Designing a nanobody against a universal stress protein

The target was a universal stress protein from Bacillales.

Target sequence: MYQKILLATDGSEHSQRAAENAVHITKTNEDAELEIVYVIDAKKAKTDVLNHWNSSDVNDIRKQQMKIARKLAEEANVTYHVNILHGEPGPTIVDYANQHDFDMVIIGSRGLNSLQEFVLGSVSHKVAKRVDCPVLIVK

Starting nanobody, numbered sequentially along the chain: QVQLQESGGGLVQAGGSLRLSCAASGNISSLYSMGWYRQAPGKEREFVAAITRTGYTNYADSVKGRFTISRDNAKNTVYLQMNSLKPEDTAVYYCASEIFDYWGQGTQVTVSS

The predicted pose of the binder on its target:
């Protein structure tokens, strides 16, 4: 069954539900491992993420998202690892996933557009199109 | 708590090379992705290179092909090999643990023309 599962997040919506599903699926196999990946987009983050800050609790969305996923994995006694990647989120997640032989990639979606139709965000669309393994998109 | 100590900086001629080291101590079980950042006088700190726990690397466009990041997990040390150095590489170089925002004190790299 699935043994290497990637949870990819860029700090967008639905991150908690994606993390819950990733932990649940990983837990079904005692030998499975969850890799939690956050992508820093240097072009959009500017330097305010990289500059001196007063504290992490005000401006550290990436740490908050990673804390949620880490806490869920710890509470479920799931083996997990955390990695930070740098680059444009879609292409970076695709490159990483295809180089590391994951059995499944899990990513959140963007929800509905103004016509109340389900719409994939640019990252989840690119992941679904280009990743070589099964992709679970969590609404 | 993790403590990060950079070393290997110095003065070098343009076209030369330096290797920076970042030694980690303390609660090293919290080390995941490690990175190098730099800050030139009067400029904002910028990303240089990062390496994941599993060895996947990322580089800023300005250093690709010239700089190589690596890690030795047995020694809890991350390295930055800097080749073909240019005067614009002059900066204080910082090692960081990216998830927990641990930073070293920095090491000066000066590239003369």
């Amino acid at each position: 069954m699935y043994q290497k599962i990637l949870l990819a997040t860029d700090g967008s919506e639905h991150s908690q539900r994606a993390a819950e599903n990733a932990v649940h699926i990983t837990k079904t196999n005692e030998d499975a491992e969850l890799e939690i990946v956050y992508v820093i987009d240097a072009k959009k983050a500017k330097t305010d993420v990289l500059n001196h800050w007063n504290s992490s609790d005000v401006n550290d969305i990436r740490k908050q998202q990673m804390k949620i996923a880490r806490k869920l994995a710890e509470e479920a006694n799931v083996t997990y690892h955390v990695n930070i990647l740098h680059g444009e989120p879609g292409p970076t997640i695709v490159d990483y996933a295809n180089q590391h032989d994951f059995d499944m990639v899990i990513i959140g979606s963007r929800g509905l557009n103004s016509l109340q139709e389900f719409v994939l965000g640019s990252v989840s669309h690119k992941v679904a199109k280009r990743v070589d393994c099964p992709v679970l998109i969590v609404k | 708590q993790v403590q990060l100590q950079e070393s290997g900086g110095g003065l070098v001629q343009a076209g030369g090379s330096l290797r920076l080291s970042c030694a980690a101590s303390g609660n090293i079980s919290s080390l995941y992705s490690m990175g190098w950042y730099r800050q030139a006088p009067g400029k904002e700190r910028e990303f240089v290179a990062a390496i994941t726990r599993t060895g996947y690397t990322n580089y800023a466009d300005s250093v690709k092909g010239r700089f190589t990041i690596s890690r030795d997990n047995a020694k809890n040390t991350v390295y930055l090999q800097m080749n073909s150095l240019k005067p614009e590489d002059t900066a204080v170089y910082y090692c960081a643990s990216e998830i927990f925002d641990y930073w070293g004190q920095g090491t000066q790299v000066t590239v003369s023309s």

All structures and binding outcomes described here were computed predictions, not measurements.

The first variant made the replacement Y32W in the binder's CDR1 and was expected to be a stronger binder. Tyrosine had rested against target V82, and in a shifted pose the larger tryptophan also reached target Y80. That added coverage may have outweighed a lost contact between binder E98 and target H86. This variant became the template, the best design so far.

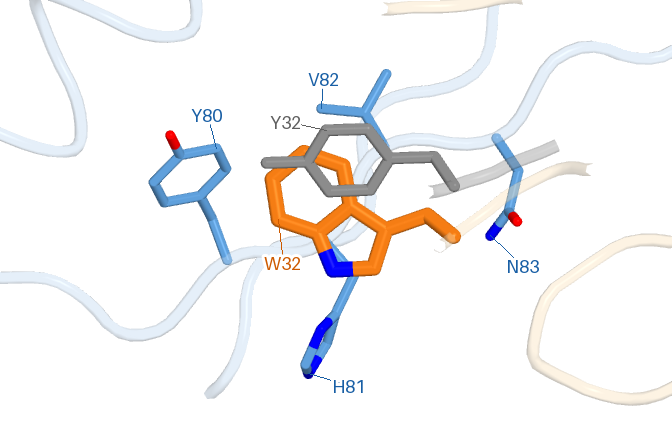
Y32W beside target Y80 and V82, with the old side chain gray, the new one orange and target residues blue. Here and below, any dashes link polar atoms that lie close in one sampled model; some don't hold up in repeat predictions, and the text doesn't count them.

Next came N58Q in CDR2 with D101F in CDR3, and predicted binding strengthened. Q58 kept the hydrogen bond to the backbone of target H86 and added contact with L85. Where D101 had only grazed target K63, F101 lay against target W53 and R62 and made a backbone hydrogen bond to N59. The pose shifted, and both replacements were carried forward, their separate contributions unknown.

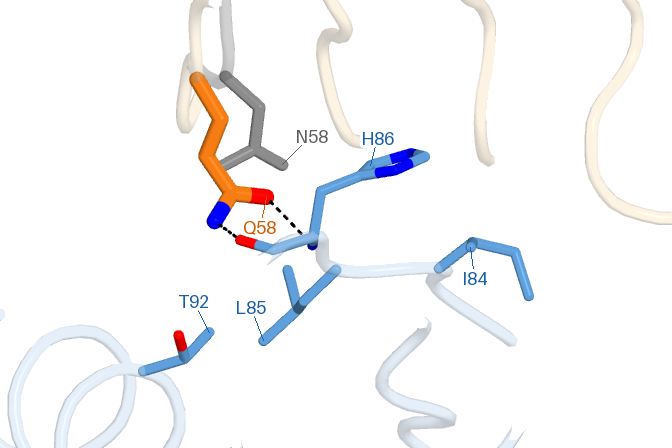
N58Q beside target I84, L85 and H86.

Combining S33V with I99Y gave what was expected to be a far weaker binder. S33 had hydrogen-bonded to the backbone of target I84, and I99 had nestled against target M66, V82 and I84. The variant could not be placed reliably, so a lost bond and crowding by tyrosine were only possible explanations. The template stayed.

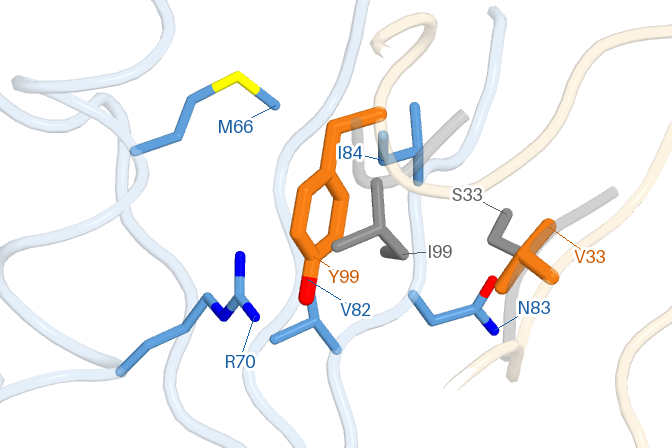
I99Y and S33V with target M66, V82, N83 and I84.

With R53T and E98I, the prediction was a weaker binder, and neither was kept. R53 had hydrogen-bonded to target H81 and N83, whereas threonine only brushed N83. I98 lay against target V49 and I84 but gave up glutamate's hydrogen bond to H86. New contacts elsewhere apparently did not repay the losses.

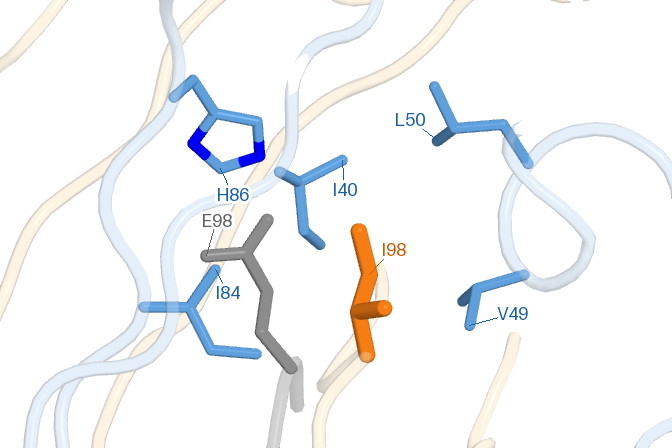
E98I among target V49, I84 and H86.

The reversions W32Y and Q58N were expected to make a much weaker binder. Tryptophan had covered target Y80, H81 and V82, while tyrosine scarcely reached V82. N58 held the same contacts as glutamine, which pointed toward the smaller ring at binder position 32 as a cause without isolating it. The template retained W32 and Q58.

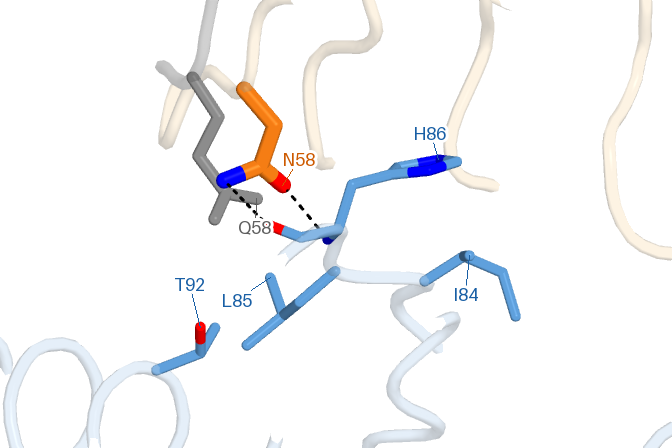
Q58N alongside target I84, L85 and H86.

A variant carrying Y56W and F101Y was predicted to bind more weakly and was set aside. W56 still lay against target L85, Y96 and H100, though its hydrogen bond went to Q99 instead of D95. Y101 merely skimmed target W53 and K63, losing phenylalanine's contacts with R62 and N59. That looser fit may have contributed.

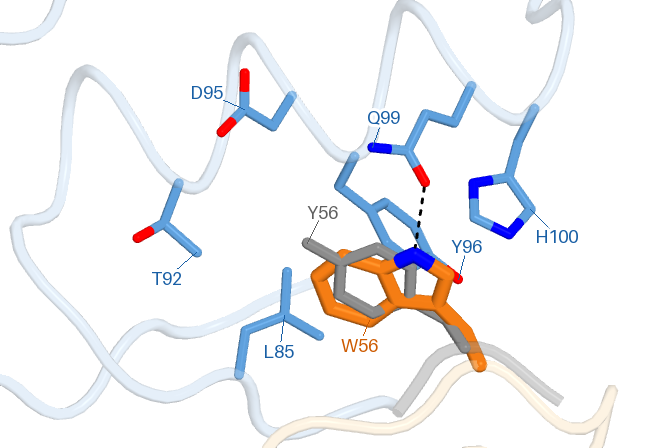
Y56W near target D95, Y96, Q99 and H100.

S33Y, T52I and R53K together yielded an expected stronger binder. Y33 stayed against target N83 and I84 without serine's hydrogen bond, I52 touched N83 as threonine had, and K53 gave up arginine's hold on target H81 and N83. These local changes did not explain the gain. However, the pose shifted: binder Y37 bonded to target H86, binder Q58 bonded to the backbone of target I84, and binder F100 reached target I40. Better overall seating was a plausible reason, and all three replacements entered the template.

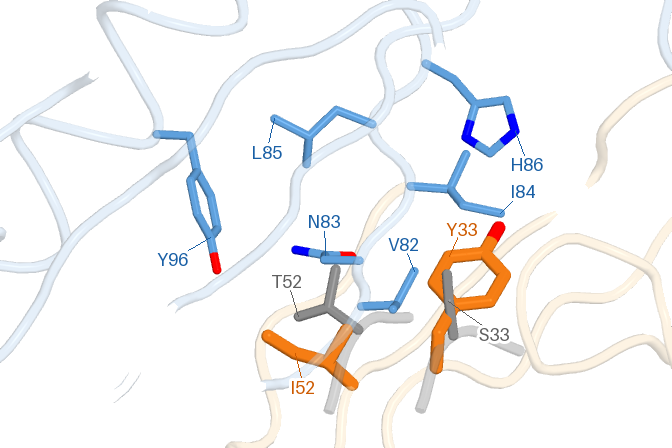
S33Y and T52I beside target N83 and I84.

The combination of W32L, Y33L and Q58W was expected to be a far weaker binder and was dropped. It removed the aromatic rings lying on target H81, N83 and I84, along with the glutamine that bonded to the target's backbone. No dependable pose emerged to show which loss mattered.

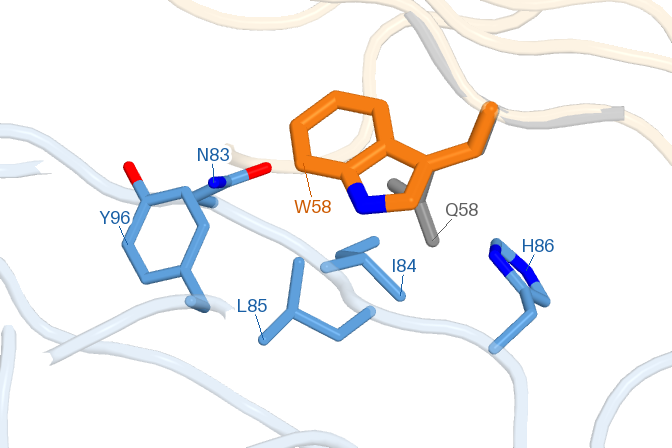
Q58W laid onto the earlier design's pose, near target I84, L85 and H86.

Predicted binding fell sharply with Y33F, I52M and F100R, leaving the template unchanged. F33 touched target I84 and H86 instead of N83 and I84, and M52 stayed on N83. F100 had filled a hydrophobic patch formed by target I40, V49, L50, W53 and I84, where arginine found no lasting contact. Offering a charge to that patch was probably costly, though it was not tested alone.

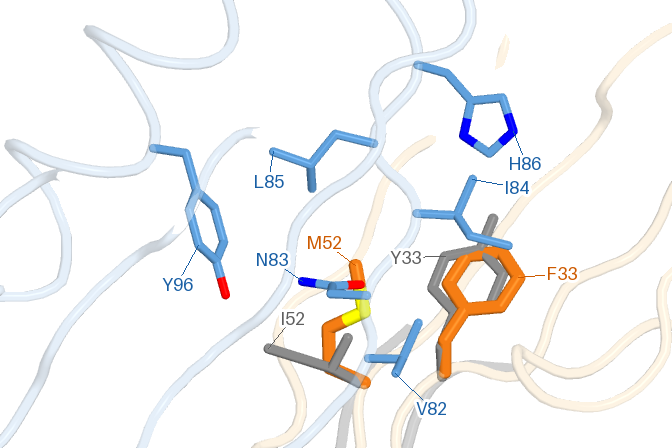
Y33F and I52M with target N83, I84 and H86.

Y56L paired with F101W gave an expected weaker binder, so neither was adopted. Y56 had spanned target Y96 and H100, but leucine reached only H100. F101 had by now settled against target K67 and R70, and the bulkier tryptophan hardly met R70. Both positions seemed to fit less closely.

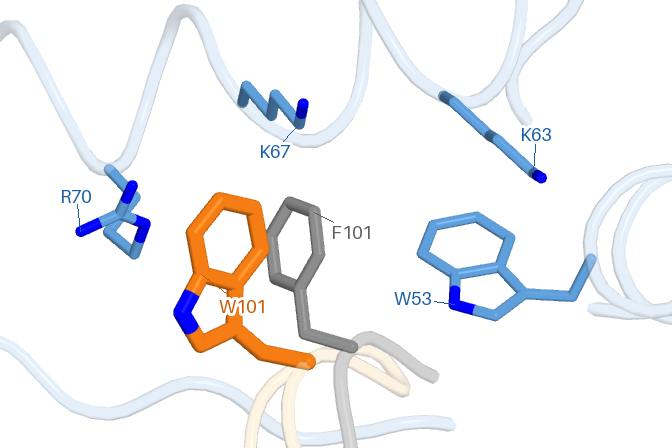
F101W near target W53, K67 and R70.

On its own, Q58N was predicted to weaken binding. Glutamine had bonded to the backbone of target I84 and H86 while touching L85, and asparagine kept only the H86 bond. The same amide on a shorter side chain apparently could not span this stretch of strand, so Q58 stayed.

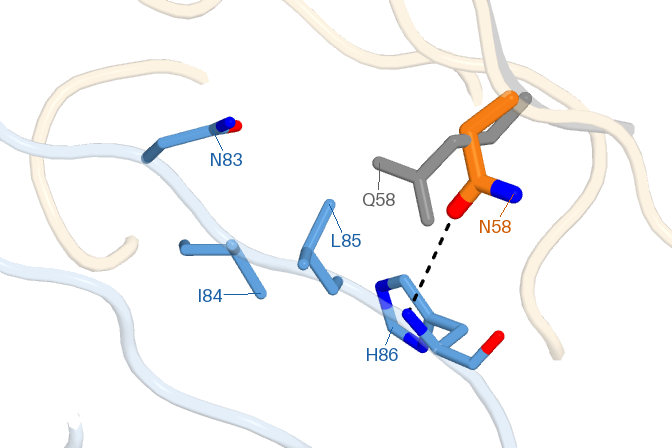
Q58N beside the target strand from N83 to H86.

For Y56R, I99F and F101K together, the expectation was a much weaker binder. Positive charges replaced the rings that had met target Y96, H100, K67 and R70, and a larger side chain replaced the isoleucine lodged against target Y38, M66 and V82. Without a trustworthy pose the cause remained open, and the template stood.

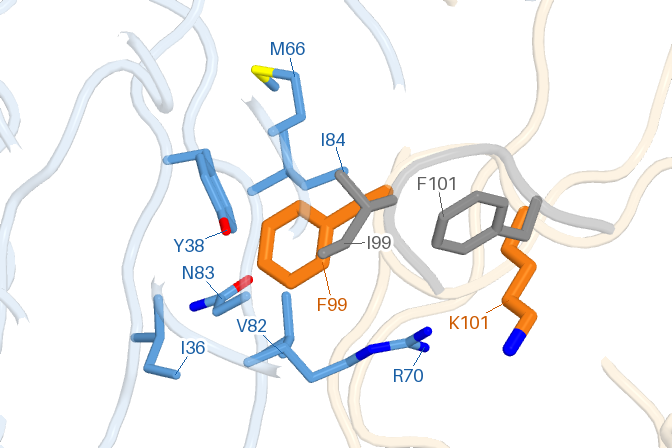
I99F and F101K laid onto the earlier design's pose, near target Y38, M66, R70 and V82.

The single replacement Y33K was expected to produce a far weaker binder and was discarded. Tyrosine had lain across target N83 and I84, and the lysine variant had no reliable placement. A flexible, charged side chain was perhaps poorly suited to such close contact with the strand.

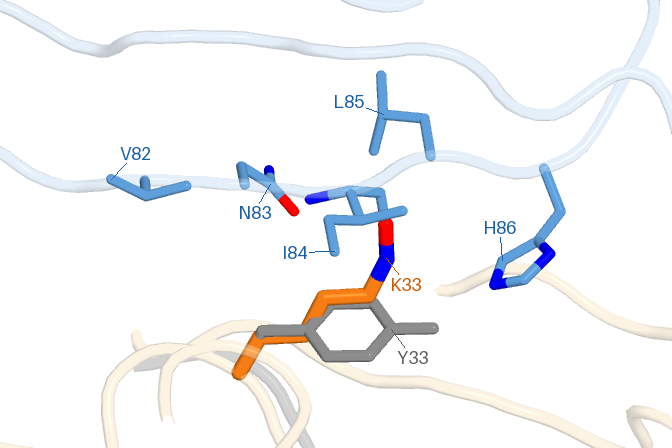
Y33K next to target N83 and I84.

W32Y, Y33P and Y56F made a variant predicted to bind far more weakly, and none was retained. As the pose shifted, Y32 lost tryptophan's contact with target H81 and only grazed V82. P33 still touched target N83 and I84, and F56 added target L85 to Y96 and H100. The cost may have lain partly in the binder's framework, where Y37 and E44 lost hydrogen bonds to target H86 and N51.

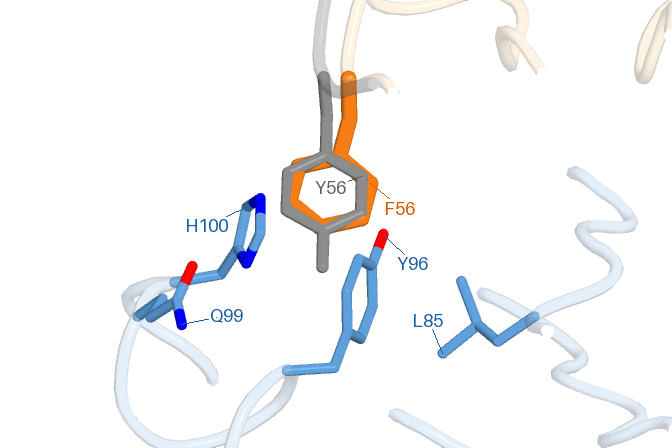
Y56F among target L85, Y96 and H100.

With Y33S and I99L, a much weaker binder was again expected, and the template held. L99 preserved isoleucine's contacts and added target I84, but S33 kept only target N83. Binder Q58 also lost its bond to target I84, and binder E44 approached the like-charged target D48, either of which could have hurt.

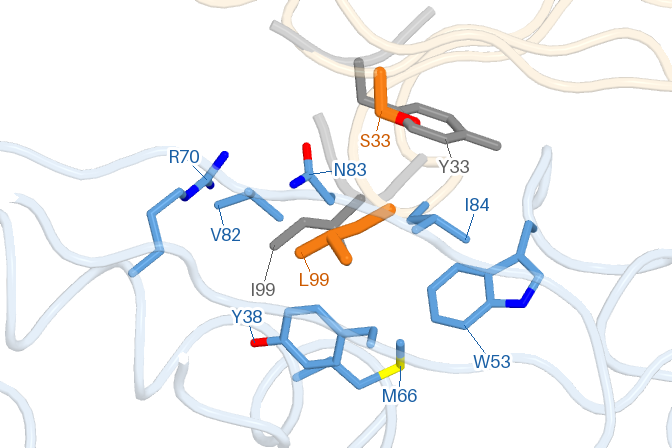
I99L and Y33S with target Y38, M66, N83 and I84.

Q58D gave a predicted weaker binder and was not kept. The nanobody adopted a different pose, with aspartate forming a salt bridge to target K46 in place of glutamine's bonds to the strand. Aspartate's charged side chain cannot donate a hydrogen bond, which may have disfavored the earlier arrangement.

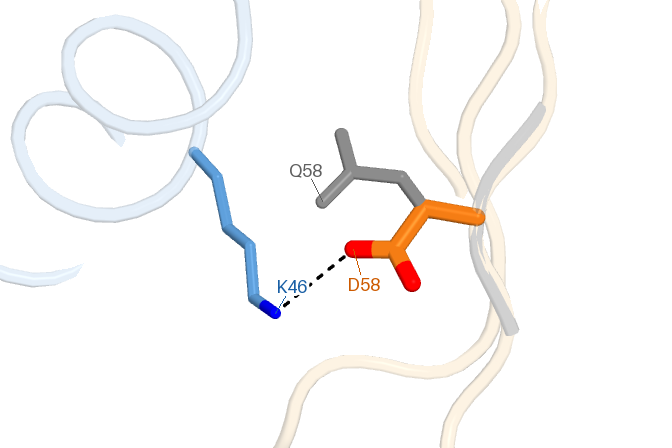
Q58D near target K46, with the old binder laid onto the new pose.

The best design overall therefore carried Y32W, S33Y, T52I, R53K, N58Q and D101F. It was expected to be a far stronger binder than the starting nanobody, although its interface was modelled with only moderate confidence.

Final sequence: QVQLQESGGGLVQAGGSLRLSCAASGNISSLWYMGWYRQAPGKEREFVAAIIKTGYTQYADSVKGRFTISRDNAKNTVYLQMNSLKPEDTAVYYCASEIFFYWGQGTQVTVSS

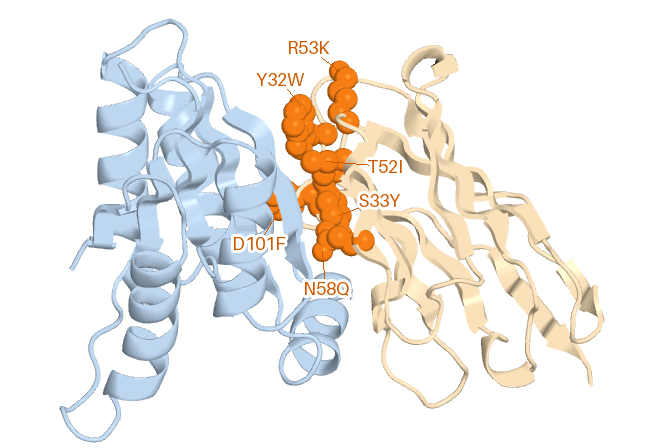
The whole final complex, with the target pale blue, the binder pale orange and side chains that differ from the start as orange spheres.

The predictions favored a binder that followed the target strand from H81 to H86 and covered the hydrophobic surface beside it. The clearest evidence came from single replacements in the binder: tryptophan over tyrosine at 32, tyrosine over lysine at 33, and glutamine over asparagine or aspartate at 58, where a long, neutral amide reached the target's backbone.

Combined replacements suggested, less firmly, an aliphatic I99 against target Y38, M66 and V82, an aromatic F100 in the patch around target L50 and W53, F101 along target K67 and R70, and Y56 against target Y96 and H100. The binder's framework residues Y37, E44 and R45 added hydrogen bonds. The predictions disfavored shortening binder position 58, and they went against variants that put charges in place of the contacting aromatic rings or enlarged the side chains at 99 and 101.